# Engineering a Nanobody Against a HicA Family Toxin

The target, a type II toxin-antitoxin system HicA family toxin from a Chloroflexota bacterium: MDQPIRYRALLELVPHYGVFEDPRRGKGSERLWIRQLPDGSKRSIPVTCHHTGDVVGVGLVKAIRRRLLLTEKDGVPDEEFYARK

The starting nanobody: QVQLVESGGGLVQPGGSLRLSCAASGFTFDDFTMGWYRQAPGKQRELVARFITDVGTSYADSVKGRFTISGDNAKNTVYLQMNSLKPEDTAVYYCNALPDVISAGSSDYDYWGQGTQVTVSS

The site spans target strands bearing Glu30, Leu32, Ile34 and Lys42 through Pro46, flanked by helical arginines 24, 25, 66 and 67. The binder engages it mainly through CDR3. Numbering is sequential along each chain, not by an antibody scheme.

All complexes here are modeled, and all binding outcomes are predicted rather than measured. Each step mutates the parent sequence, the best design so far.

## Step 1: S107N

The S107N variant is expected to bind about as well as the parent sequence, which is kept. In CDR3, Ser107 forms a backbone hydrogen bond to target Arg24. Asparagine makes no stable contact, suggesting that this bond contributes little.

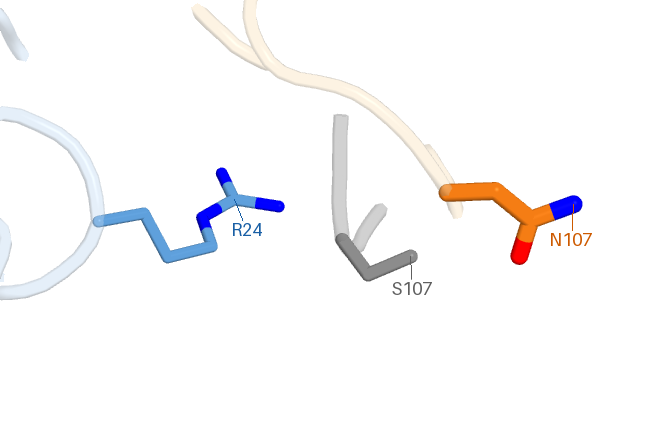
S107N near target Arg24, with the old side chain gray, the new one orange and target residues blue. These views use one predicted model apiece and draw its polar contacts as dashes; some don't hold up in repeat predictions, and the text doesn't count them.

## Step 2: I102G

I102G is predicted to bind less well and is discarded. Binder Ile102 rests against target Lys42 and pairs with it backbone to backbone. The variant cannot be placed reliably, but glycine plausibly removes packing and loosens this strand-like segment.

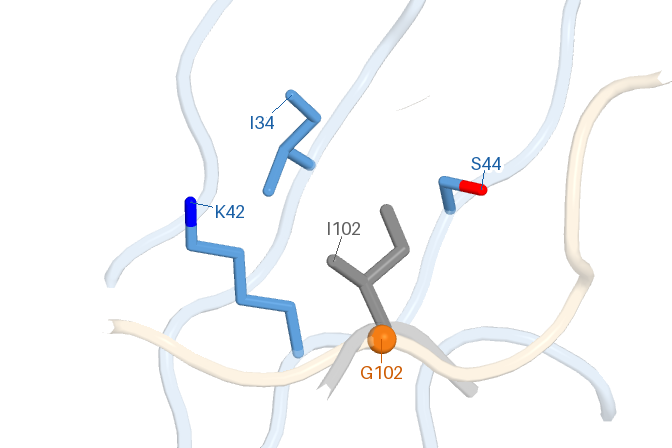
I102G with target Ile34, Lys42 and Ser44.

## Step 3: D100E and D110Y

D100E with D110Y has no appreciable effect on predicted binding, so the parent sequence stays. Binder Glu100 preserves the salt bridge to target Arg67 and the backbone pairing with Ser44. Binder Tyr110 exchanges a salt bridge to target Arg25 for a hydrogen bond and packing against Arg25 and Leu32, perhaps an even trade.

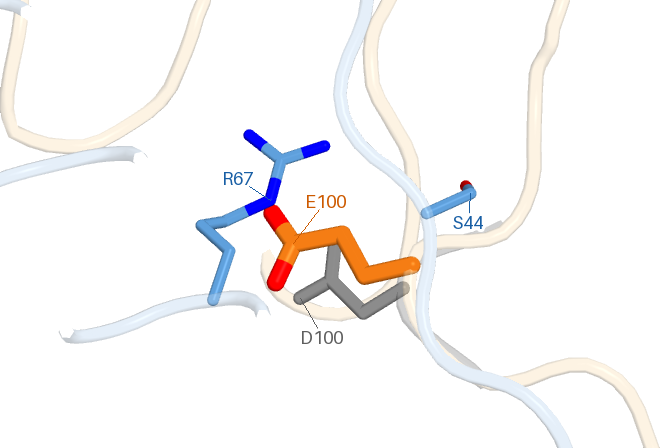
D100E with target Ser44 and Arg67.

## Step 4: R50V and Y109R

R50V with Y109R is expected to destabilize the complex, and the pair is dropped. In CDR2, Arg50 forms a salt bridge with target Glu30, while binder Tyr109 lies across target Asp22, Leu32, Ile34 and Lys42. No dependable pose emerges. Either losing the bridge or putting charge on a partly hydrophobic patch could be responsible.

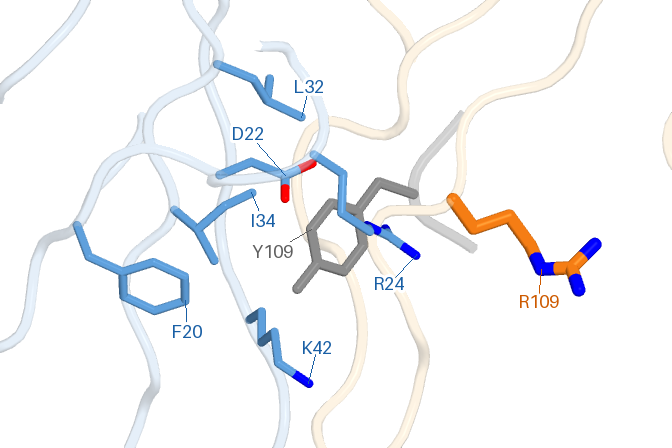
Y109R, overlaid on the earlier pose, with target Asp22, Leu32, Ile34 and Lys42.

## Step 5: S103K

S103K moves predicted binding neither way and is not retained. Both serine and lysine only graze target Ser41, so this CDR3 side chain probably matters little.

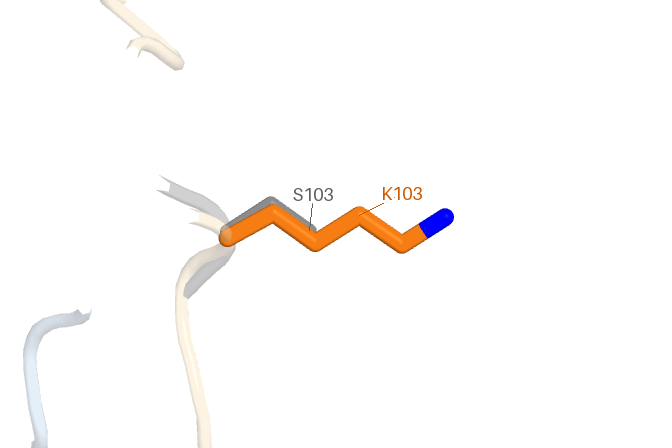
S103K, with no target residue near enough to draw.

## Step 6: L98I

The L98I variant is predicted to bind more avidly and becomes the parent sequence. Both side chains pack against target Leu32 and Pro46, but isoleucine branches nearer the backbone and may seat CDR3 differently. Binder Tyr37, Asn96 and Ser106 gain contacts with target Glu30, Arg25 and Lys42, respectively, although binder Asp100 loses its Ser44 pairing and Arg67 packing.

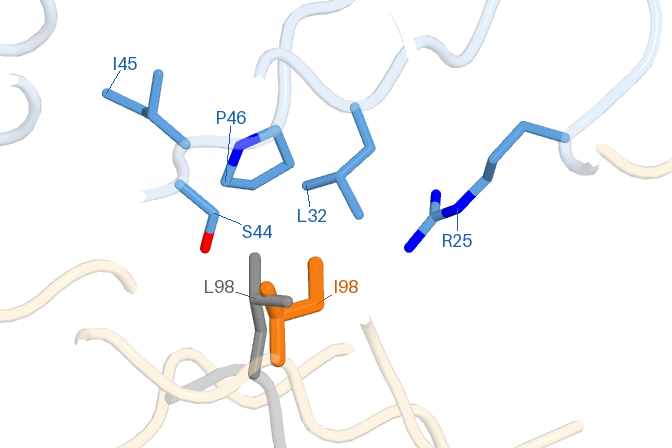
L98I with target Leu32 and Pro46.

## Step 7: S106I and D110G

S106I with D110G fares far worse in prediction and is discarded. Binder Ser106 forms a backbone hydrogen bond to target Lys42, and binder Asp110 bridges to target Arg25, despite lying near the like-charged Asp22. The variant's pose is uncertain, but glycine cannot supply that salt bridge, and isoleucine may strain the loop.

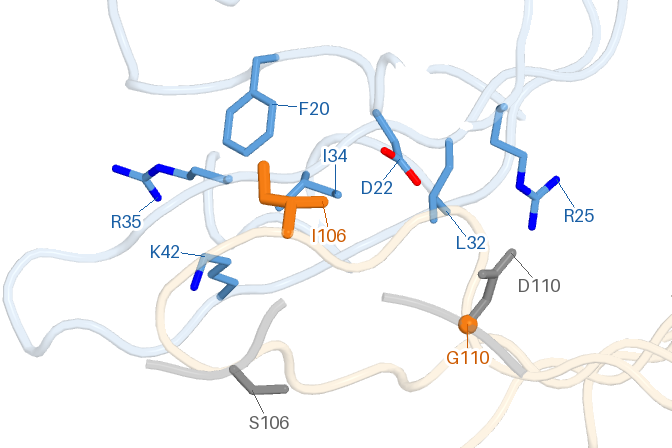
S106I and D110G, overlaid on the earlier pose, with target Asp22, Arg25 and Lys42.

## Step 8: A104P and S107D

A104P with S107D improves predicted binding, and both enter the parent sequence. Binder Pro104 extends alanine's contact with target Gly40 to Ser41 and may stiffen the loop. Binder Asp107 keeps the backbone bond to target Arg24 and brings a complementary charge nearby. Their separate contributions are unknown.

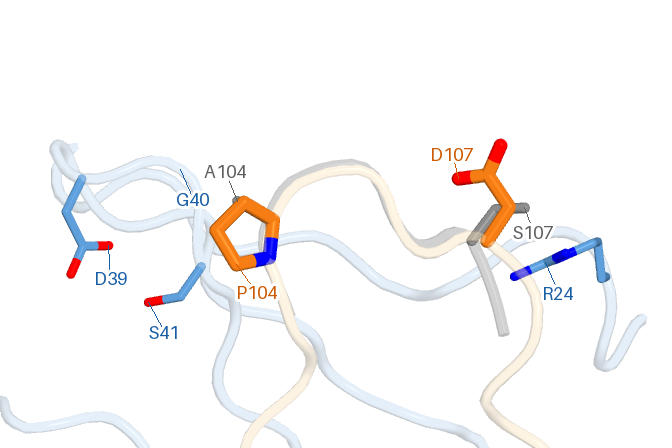
A104P and S107D with target Arg24, Gly40 and Ser41.

## Step 9: T53N and V55D

T53N with V55D leaves the modeled complex about as stable, and neither is kept. Binder Asp55 gives up valine's packing on target Ala63, while position 53 remains peripheral. New hydrogen bonds from framework Tyr37 to target Arg25 and Glu30 may offset the loss.

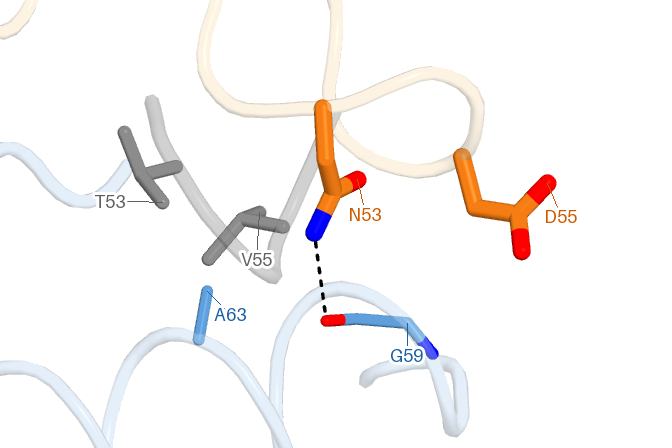
V55D and T53N, with the old binder overlaid on the new pose, near target Gly59 and Ala63.

## Step 10: D54S and G105H

D54S with G105H pushes predicted binding sharply downward, so both are dropped. Binder position 54 only brushes target Arg66 either way, and binder His105 loses glycine's faint contact with target Gly40 and Lys42. These differences hardly explain the decline. The loop may need glycine's flexibility, since binder Tyr109 also loses its hydrogen bonds to target Asp22 and Arg24.

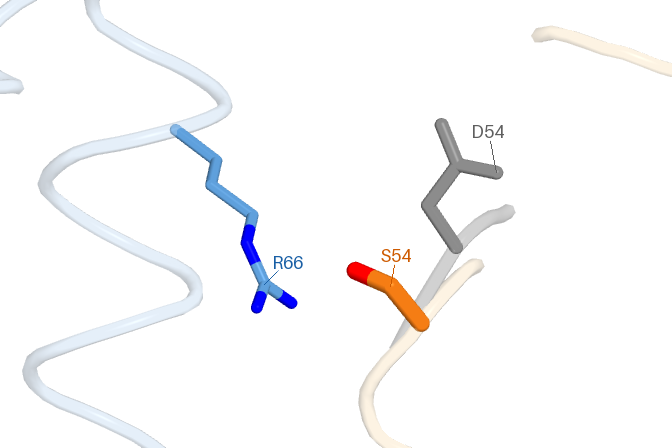
D54S beside target Arg66.

## Step 11: S106G and Y109V

The S106G/Y109V variant is expected to bind far less avidly and is set aside. Binder Gly106 retains the backbone bond to target Lys42. Binder Val109, however, reaches only target Leu32, whereas tyrosine also contacts Asp22, Arg24 and Ile34. The smaller side chain at 109 is the likelier cause.

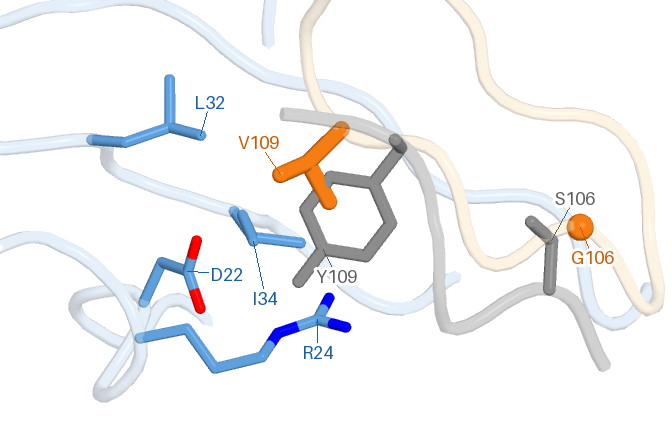
Y109V and S106G with target Asp22, Arg24, Leu32 and Ile34.

## Step 12: I98V and Y109D

I98V with Y109D is predicted to be far worse than the parent sequence, which stands. No reliable pose is available. Valine offers less surface to target Leu32 and Pro46, while aspartate would replace an aromatic ring with negative charge near target Asp22. Both could contribute.

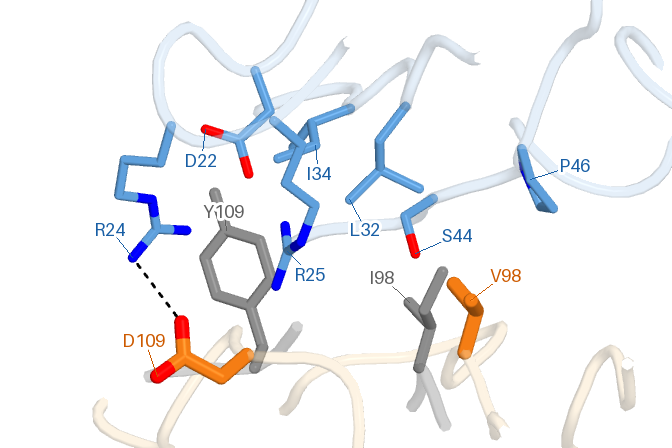
Y109D and I98V with target Asp22, Leu32, Ile34 and Pro46.

## Step 13: Y109F and D110A

Y109F with D110A greatly weakens predicted binding and is discarded. Binder Phe109 keeps much of the ring packing but lacks tyrosine's hydrogen bonds to target Asp22 and Arg24. Binder Ala110 forfeits the salt bridge to target Arg25. An aromatic ring alone appears insufficient here.

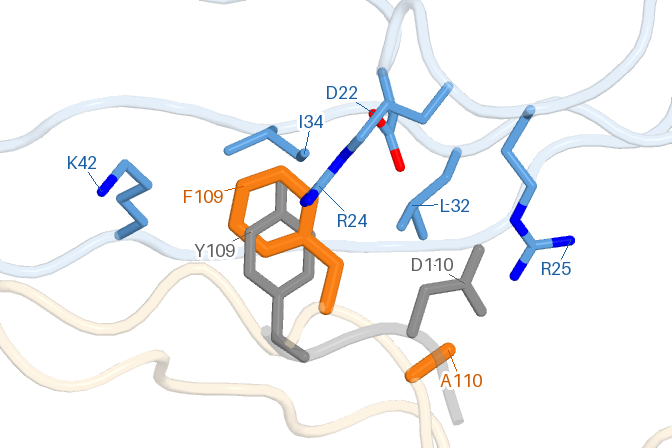
Y109F and D110A with target Asp22, Arg24 and Arg25.

## Step 14: I52L and D110P

I52L with D110P is expected to destabilize the complex and is not kept. In CDR2, Leu52 still touches target Ile45 but exchanges Arg67 for Ala63. Binder Pro110 packs against target Arg25 without a salt bridge, and binder Asn96 loses its bond to that arginine. Weaker polar contact there may explain the decline.

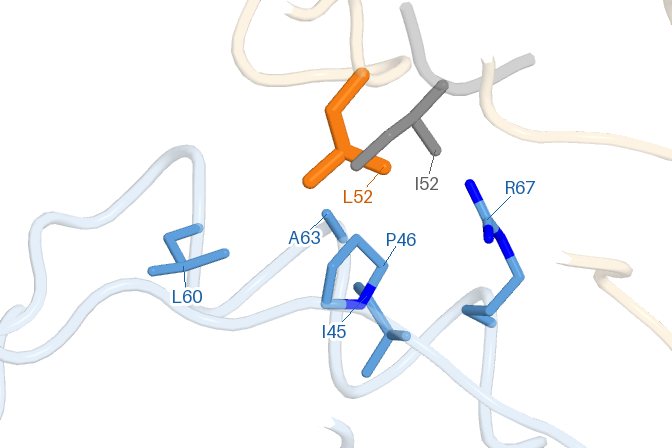
I52L with target Ile45, Ala63 and Arg67.

## Step 15: T33A and D100T

T33A with D100T pushes predicted binding upward, giving a new parent sequence. In CDR1, Ala33 keeps the packing on target Pro46 but gives up a hydrogen bond to Arg67. Binder Thr100 replaces the Arg67 salt bridge with a hydrogen bond and restores backbone pairing with target Ser44. The pair may fit this strand better, though neither mutation is tested alone.

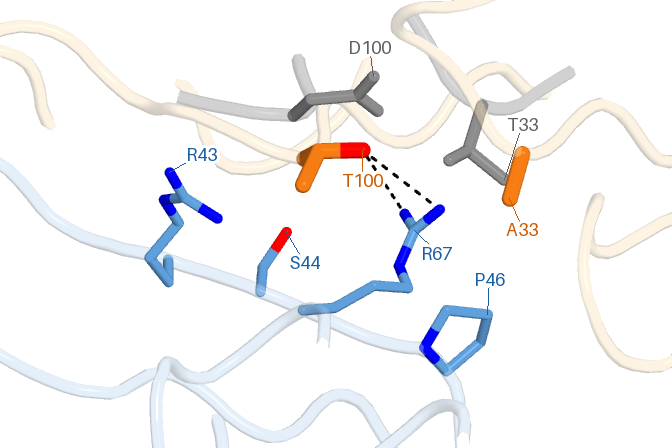
D100T and T33A with target Ser44, Pro46 and Arg67.

## Step 16: I102Q and P104H

The I102Q/P104H variant is predicted to bind about as well as the parent sequence and is not adopted. Binder Gln102 maintains both contacts with target Lys42 and adds a hydrogen bond to Ser44. Binder His104 touches target Ser41 but not Gly40. Position 102 thus seems to tolerate a polar residue long enough to pack.

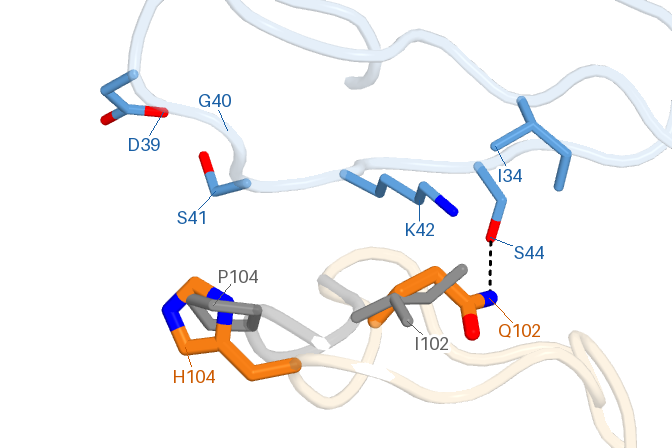
I102Q and P104H with target Gly40, Ser41, Lys42 and Ser44.

## Step 17: T53D

T53D is predicted to be equivalent to the parent sequence, which is kept. Binder Thr53 has no consistent contact, and aspartate only grazes target Arg67, probably too loosely for its charge to help.

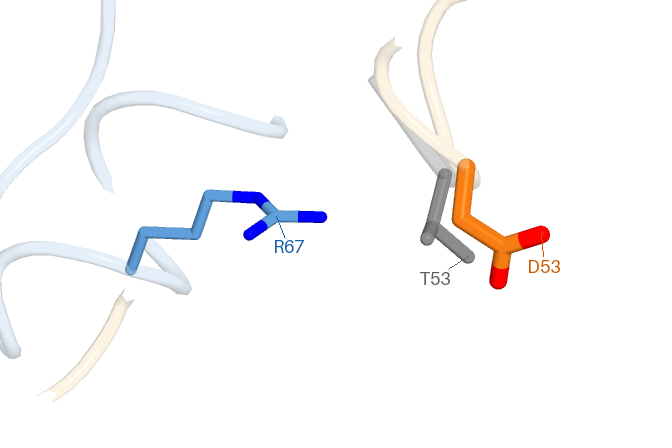
T53D near target Arg67.

## Step 18: A33T and P104S

A33T with P104S greatly weakens predicted binding and is discarded. Binder Thr33 regains its hydrogen bond to target Arg67, while binder Ser104 contacts target Gly40 but not Ser41. These small shifts do not account for the loss. Greater loop flexibility or competition with binder Thr100 for Arg67 might contribute.

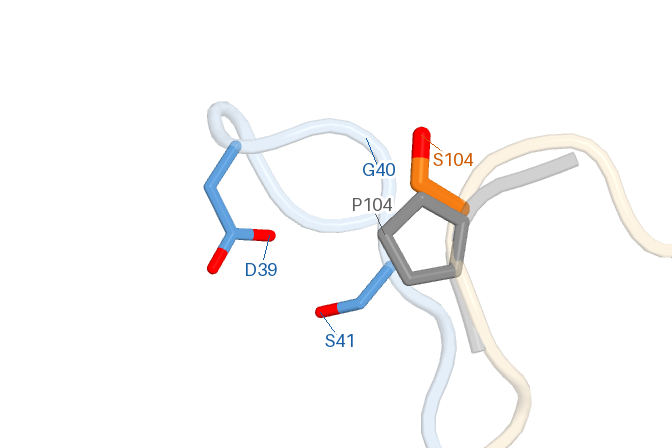
P104S with target Asp39, Gly40 and Ser41.

## The resulting design

The best design carries T33A, L98I, D100T, A104P and S107D. It is predicted to bind far better than the starting nanobody, with moderate confidence in the modeled interface.

Its sequence: QVQLVESGGGLVQPGGSLRLSCAASGFTFDDFAMGWYRQAPGKQRELVARFITDVGTSYADSVKGRFTISGDNAKNTVYLQMNSLKPEDTAVYYCNAIPTVISPGSDDYDYWGQGTQVTVSS

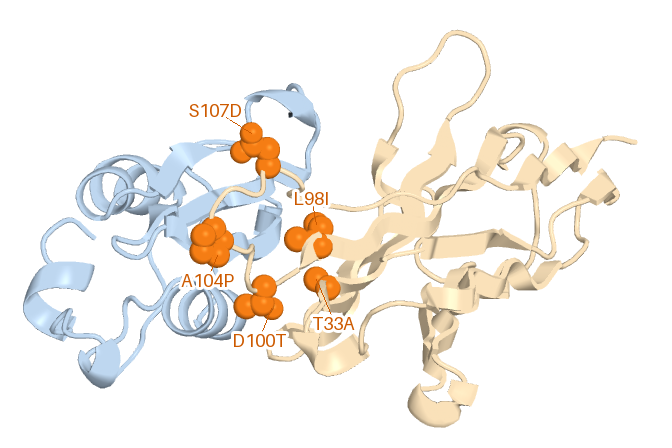
The final complex, with the target pale blue, the binder pale orange and mutated side chains as orange spheres.

## What the target asks of a binder

The predictions favor a CDR3 that pairs with the backbone of target Lys42 and Ser44 through binder positions 102 and 100. Position 102 suits a side chain that can pack, such as isoleucine or glutamine. At binder position 98, isoleucine is preferred to leucine against target Leu32 and Pro46. Ala33 with Thr100, and Pro104 with Asp107, are favored as pairs.

The models also favor retaining binder Tyr109 over the target patch around Asp22, Arg24 and Ile34, and a polar partner for target Arg25 at position 110, either aspartate or possibly tyrosine. Binder Arg50 and framework Tyr37 supply partners for target Glu30.

Avoid glycine at binder position 102, and be wary of replacing Tyr109 or Gly105 or putting glycine, alanine or proline at 110. Apart from I102G, these warnings rest on paired mutations. Added charge at the peripheral binder positions 53 and 103 brings no predicted benefit.